A minibinder variant series against a YceI-like protein

The target was the lipid/polyisoprenoid-binding YceI-like domain-containing protein from Flavobacteriaceae.

Target sequence: MKRILLFISFIAFTAFTSTYFDFKESLEIVVKEDSEVSISGTSNINSFNCCYNISKLESPVPVYFEFREKNMYFQSTVLELESDCFDCGHNAINKDFNKLLKTQVYPKIKLKLLAIERNSEQNNTFNAKVEIYIADVVNCFVFPVKVSKEEDMRFIGDISLDLRDYKLEAPKKMMGLITVNPNVNVNFNLHLKEI

Starting binder sequence: GRPPGSSLYYMLQAGVLLEDAETPEDRAEVIEFAQEIVRVFRARPAGRLTPEEDARAIRRLDRDNARLFRELRRHVRERRQ

The predicted pose of the binder on its target:
Amino acid sequence: MKRILLFISFIAFTAFTSTYFDFKESLEIVVKEDSEVSISGTSNINSFNCCYNISKLESPVPVYFEFREKNMYFQSTVLELESDCFDCGHNAINKDFNKLLKTQVYPKIKLKLLAIERNSEQNNTFNAKVEIYIADVVNCFVFPVKVSKEEDMRFIGDISLDLRDYKLEAPKKMMGLITVNPNVNVNFNLHLKEI
Amino acid sequence: GRPPGSSLYYMLQAGVLLEDAETPEDRAEVIEFAQEIVRVFRARPAGRLTPEEDARAIRRLDRDNARLFRELRRHVRERRQ
């Protein structure tokens, strides 16, 4: 009789708790070579686009995530970009880019993923919460990403940021007649393989 | 090689499904889906799946995701009328 009551109690407890799911996992990802990471912007006379050399990314990238209730939270999931591995298409622009970012003192840009949550009625669009470290200053961004199944996964999005929020001033050219817009976009198209 | 698939991708899908799972019965189905993701992706690195078993597991995850997405969205619409 006591064993039957304990068994019934155990079943009821496990059935009740099975309606709540929390999950933690660690994995590694490889950022595949057809991925793109770029920083784009404008000046009063032109536009520029500085593309990161994907082959210079440290790989694999560790990913630590927790699924709680409806959302995914990430810990220590950091993408590090060496600032001198961006190519803006012209040597002079590359020099200005690295001078702007103070690369000699702060050689890396860091993107730390904090959370991903649902954004829309479709199953392929989410809001990502990311901290971006530039020149030892951190700012937090929440922005839409499109996530699709490929060999294995593709993340596509862009982030608008203001260089003044990083205490950075774009260099002036031609005695101040050429000025760079402090608003820039970080664009990414990440093709990821889980290992 | 292995069929394409990511535990991260499928867990994101489980989150979408769970948001639409408003009844205990619907939640239980999504939890079972999430538990299957865990089982599949923990077996893969351990080499416990033949290529055919792996491909079947991925096809099953894709089928169940699509089915649950349609069913749960329909249930939400019906409850909000």

Every structure and binding outcome here came from computational prediction, not measurement.

Round 1 combined p.Leu12Phe and p.Phe69Tyr. Once both changes were made, the predicted interaction with the target was undermined. Leu12, on the binder's first helix, had sat against the target's hydrophobic Met72, Ile116 and Phe126, and phenylalanine also reached Val147 and Met153. On the third helix, Tyr69 added a hydrogen bond to target Asn123, but binder Gln13 and Val16 lost hydrogen bonds to the target. The larger ring at position 12 may have shifted the helix, though neither change was tested alone. The starting design remained the parent sequence.

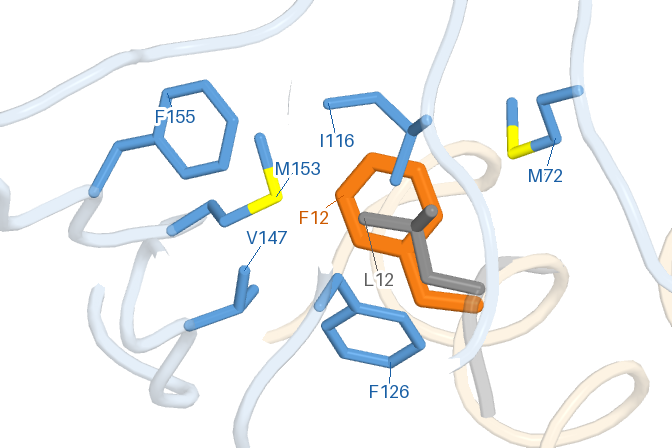
The p.Leu12Phe site, with the old side chain in gray, the new one in orange, and target residues including Met72, Ile116 and Phe126 in blue. In every panel, a dashed line is a polar contact in that particular model; the text follows the consensus of the predictions, so the two can differ.

In round 2, the p.Val16Ile variant's modelled grip on the target was about as tight as before. Both side chains lay against target Arg118, Asn123 and Phe126, so the extra carbon on the first helix found no new partner. Valine stayed.

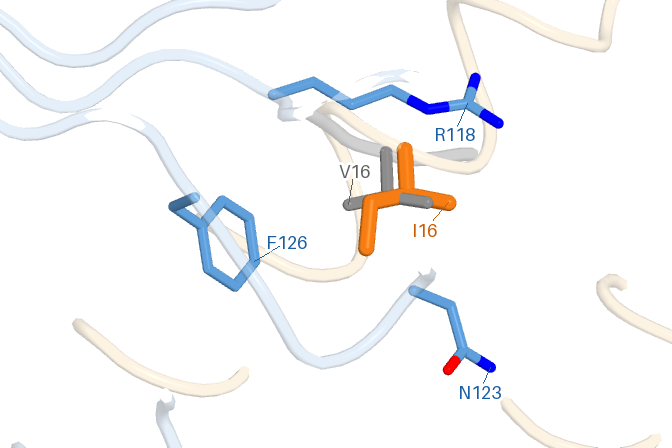
The p.Val16Ile change beside target Arg118, Asn123 and Phe126.

Round 3 paired p.Leu8Ile with p.Ala14Tyr, both on the first helix. With this variant, binding was expected to increase relative to the parent sequence. Ile8 kept target Phe65, Met72 and Met153, exchanged Phe74 for Leu27, and lost a backbone hydrogen bond to Glu194. Ala14 had only grazed target Phe67, whereas tyrosine packed against Phe21 and Phe67 and hydrogen-bonded to the Phe21 backbone. A ring with a polar tip plausibly suited this aromatic patch, but the credit could not be divided. Both changes entered the parent sequence.

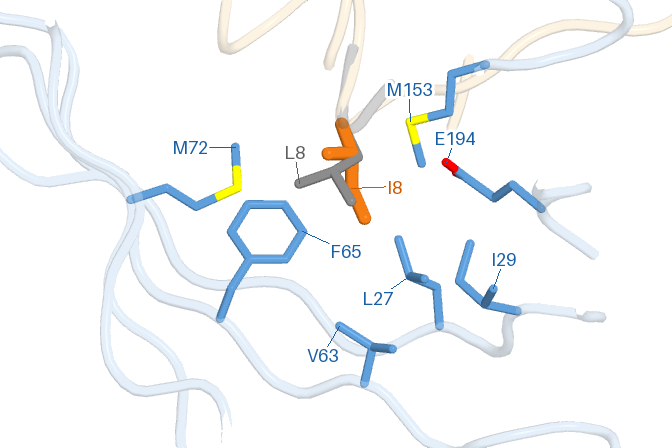
The p.Leu8Ile change among target Leu27, Phe65, Met72 and Met153.

Round 4 checked p.Gly5Asn with p.Leu12Gly in silico; the pair looked like a binder downgrade. In the binder's N-terminal loop, Asn5 traded the backbone hydrogen bond with target Asp152 for one with Glu151. Gly12 barely reached target Phe126 and gave up Met72, Ile116 and Val147. Emptying that hydrophobic site was a likely cost, although the loop may have contributed. Neither change was kept.

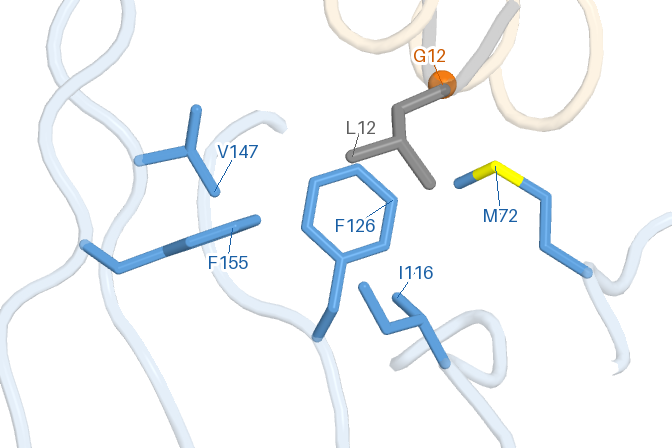
The p.Leu12Gly change with target Met72, Ile116, Phe126 and Val147.

For the binder carrying p.Ala34Leu in round 5, predicted association was disfavored relative to the parent sequence. Ala34, on the second helix, had rested on target Phe21, while leucine met Tyr20 instead. Binder Tyr14 lost its hydrogen bond to Phe21, and binder Glu19 its salt bridge to target Arg118. The fit around Phe21 seemed to need a small residue here, and alanine was retained.

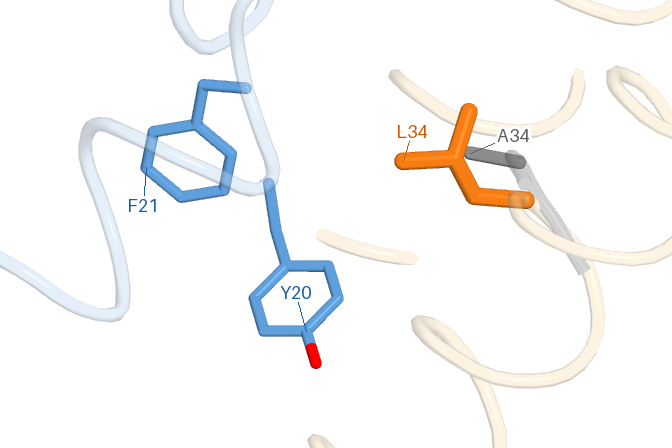
The p.Ala34Leu change next to target Tyr20 and Phe21.

Round 6 introduced p.Ser6His and p.Tyr14Met. With these in place, the computed interaction weakened. Ser6, in the loop, had touched target Met153 and hydrogen-bonded to Glu194; histidine turned to Lys149 and the Glu151 backbone, and binder Gly5 lost its bond to target Asp152. Met14 still reached target Phe67 but, lacking the ring and hydroxyl, no longer engaged Phe21. Either change could have been responsible, and both were dropped.

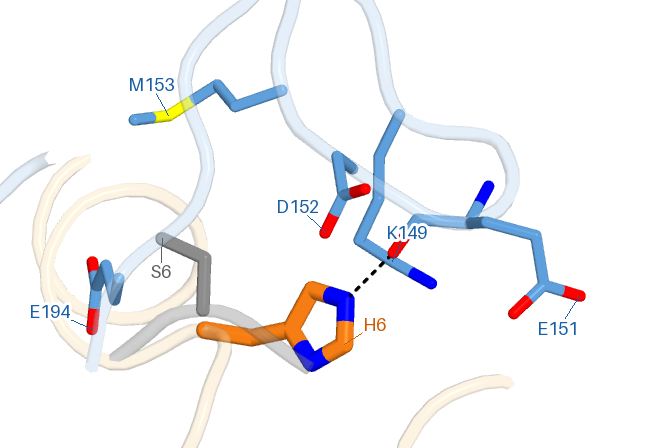
The p.Ser6His change with target Lys149, Glu151, Met153 and Glu194.

In round 7, the p.Pro45Arg variant's predicted grip was tighter than before. Pro45, on the second helix, had made no lasting contact, whereas arginine formed salt bridges with target Glu25 and Glu194. A long, positive side chain probably complemented these acidic residues, and removing proline may also have eased the helix. The change joined the parent sequence.

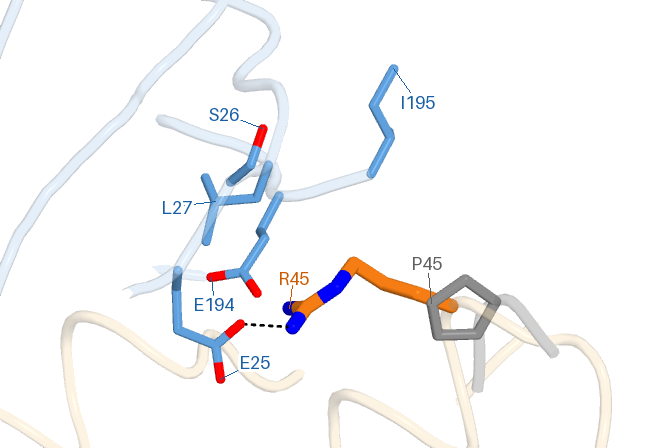
The p.Pro45Arg change near target Glu25 and Glu194.

Round 8 considered p.Phe41Tyr, and binding was expected to stay level with the parent sequence. Phe41, on the second helix, had only brushed target Glu194. Tyrosine lay against target Glu25 and Leu27 and hydrogen-bonded to the Ser26 backbone. Losses elsewhere, including the salt bridge from binder Arg2 to target Asp152, may have offset these gains. Phenylalanine stayed.

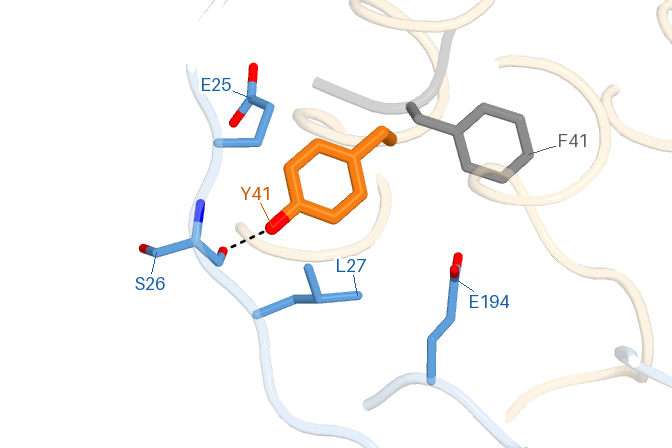
The p.Phe41Tyr change alongside target Glu25, Ser26, Leu27 and Glu194.

Round 9 checked p.Met11Thr in silico; it looked like a binder upgrade. Met11, on the first helix, had contacted target Phe23, Phe65 and Phe67. Threonine kept these and added Met72, while binder Tyr14 gained contact with target Phe23. The shorter side chain may have let the helix settle more snugly against the aromatic patch. Thr11 was carried forward.

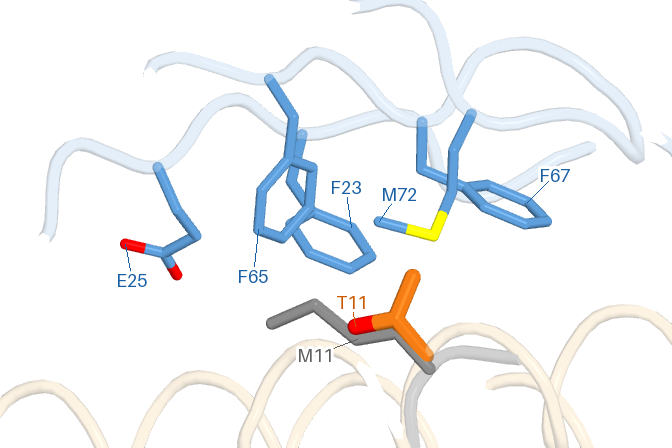
The p.Met11Thr change among target Phe23, Phe65, Phe67 and Met72.

Once p.Ser7Asn was made in round 10, the predicted interaction was preserved as in the parent sequence. At the start of the first helix, asparagine kept the backbone hydrogen bond to target Glu194 but exchanged serine's side-chain bond for contact with target Leu27 and Phe65. Binder Arg45 also lost its salt bridge to Glu194. The trade appeared even and was not adopted.

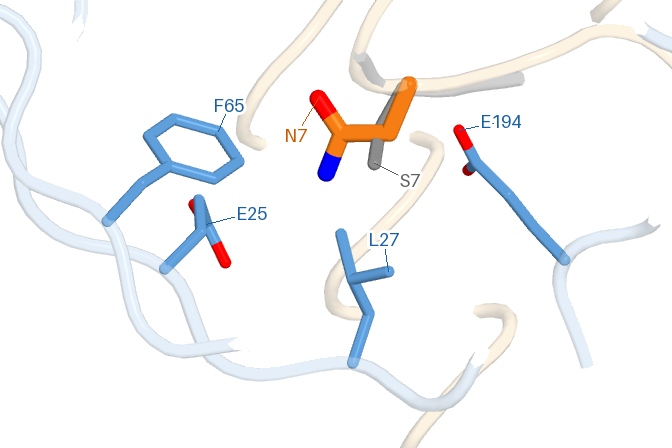
The p.Ser7Asn change with target Leu27, Phe65 and Glu194.

Round 11 combined p.Gly5Tyr and p.Ser6Lys in the loop, and the variant's modelled grip was looser than before. Tyr5 lost glycine's backbone hydrogen bond to target Asp152 and scarcely met Glu194. Lys6 reached target Lys149 and the Glu151 backbone at the expense of Met153 and Glu194. As in round 6, larger residues may have disturbed the loop's seating, but their separate effects were unresolved. The parent sequence stood.

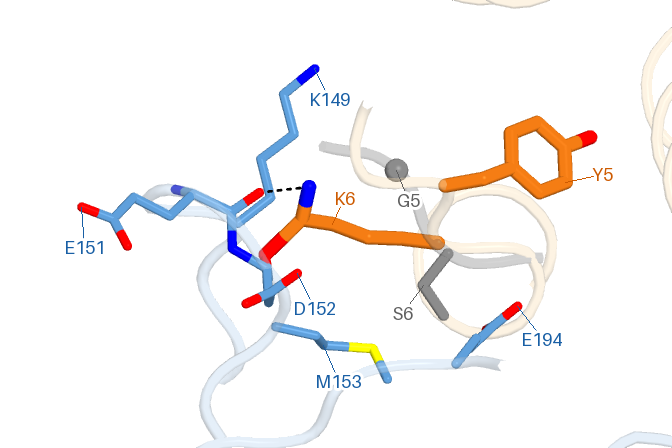
The p.Gly5Tyr and p.Ser6Lys changes with target Lys149, Glu151, Asp152 and Glu194.

With p.Pro3Asn in round 12, binding was expected to remain level. Neither residue at this loop position held a steady contact with the target. Binder Tyr9 lost contact with target Ser148, and binder Tyr10 its hydrogen bond to target Lys149, at no evident cost. Proline was kept.

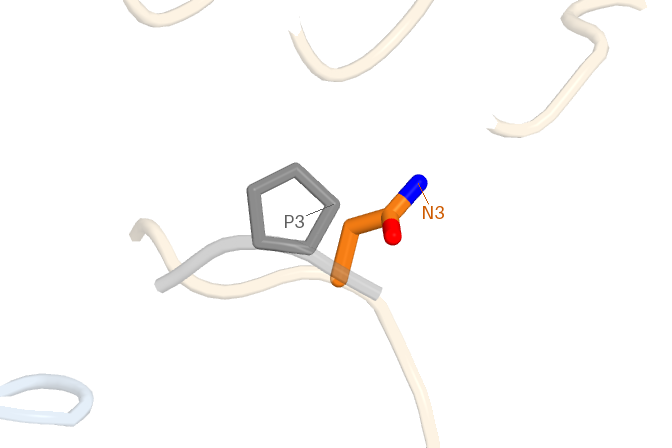
The p.Pro3Asn change, with the old binder laid onto the new pose and no target residue close enough to draw.

Round 13 checked p.Pro4Arg in silico; it looked like a wash. Pro4 had leaned on target Glu151, while arginine only skimmed Asp152. It formed no salt bridge, suggesting that merely placing a positive charge near this acidic loop was not enough. The change was set aside.

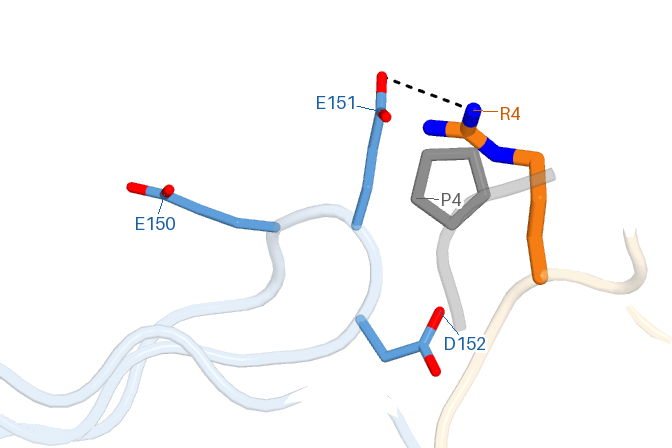
The p.Pro4Arg change near target Glu150, Glu151 and Asp152.

For the binder carrying p.Ser7Ala in round 14, computed association was on par with the parent sequence. Alanine lost the side-chain hydrogen bond to target Glu194 and kept the backbone one. Together with round 10, this implied that the hydroxyl was dispensable. Serine nevertheless stayed.

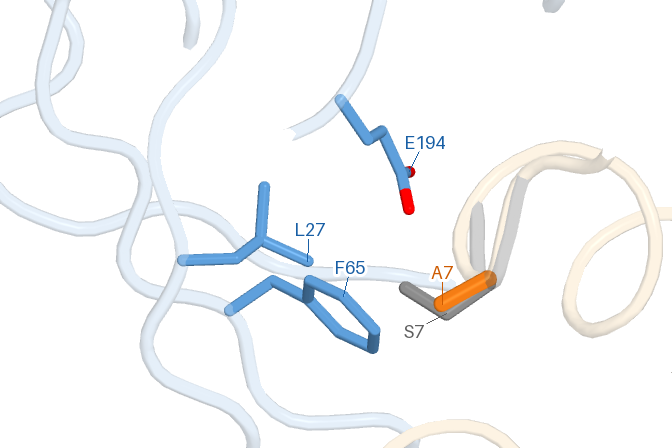
The p.Ser7Ala change beside target Leu27, Phe65 and Glu194.

Once p.Leu12Met was made in round 15, the predicted interaction was essentially preserved. Methionine kept target Ile116, Phe126 and Val147 and exchanged Met72 for Phe155. A flexible hydrophobic side chain of similar size apparently filled the site about as well as leucine, which was retained.

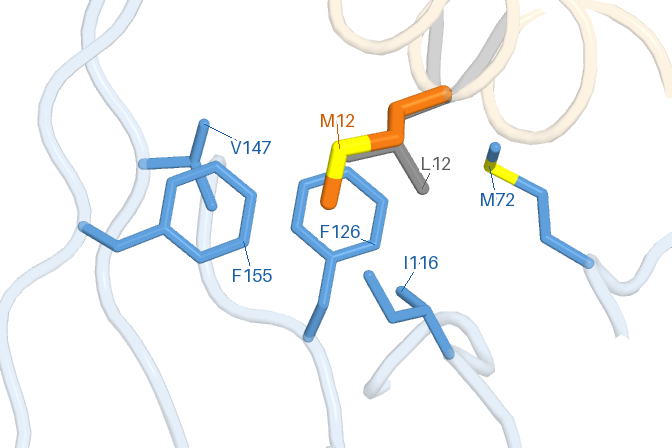
The p.Leu12Met change among target Met72, Ile116, Phe126, Val147 and Phe155.

The best design overall was the round 9 variant, carrying p.Leu8Ile, p.Met11Thr, p.Ala14Tyr and p.Pro45Arg. Its predicted binding ranked far above that of the start, and its interface was modelled with confidence.

Final binder sequence: GRPPGSSIYYTLQYGVLLEDAETPEDRAEVIEFAQEIVRVFRARRAGRLTPEEDARAIRRLDRDNARLFRELRRHVRERRQ

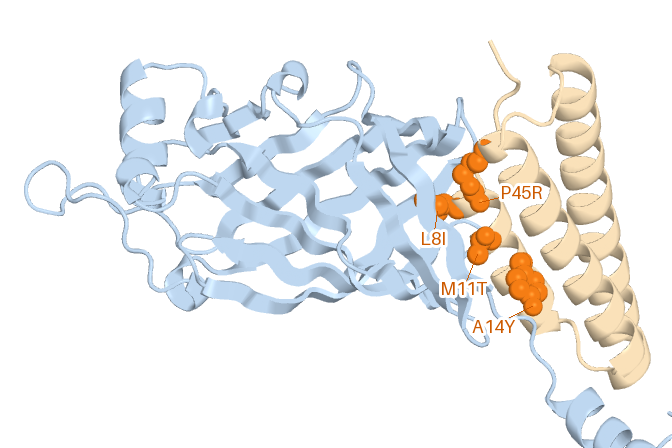
The whole final complex, with the target in pale blue, the binder in pale orange, and side chains that differ from the start as orange spheres.

The predictions favored a binder whose first helix covered the target's hydrophobic strands. That meant compact threonine at position 11 against target Phe23, Phe65 and Phe67, and leucine or methionine at 12 against target Ile116, Phe126 and Val147. Isoleucine at 8 and tyrosine at 14 were favored as a pair, the tyrosine engaging target Phe21. On the second helix, the predictions preferred small alanine at 34 and arginine at 45, within reach of target Glu25 and Glu194. Binder positions 3, 4, 7, 16 and 41 tolerated the substitutions tried without benefiting.

The predictions argued against leucine at 34 and, on the evidence of paired changes only, against glycine or phenylalanine at 12 and larger residues in place of binder Gly5 and Ser6, which hydrogen-bonded to target Asp152 and Glu194 respectively.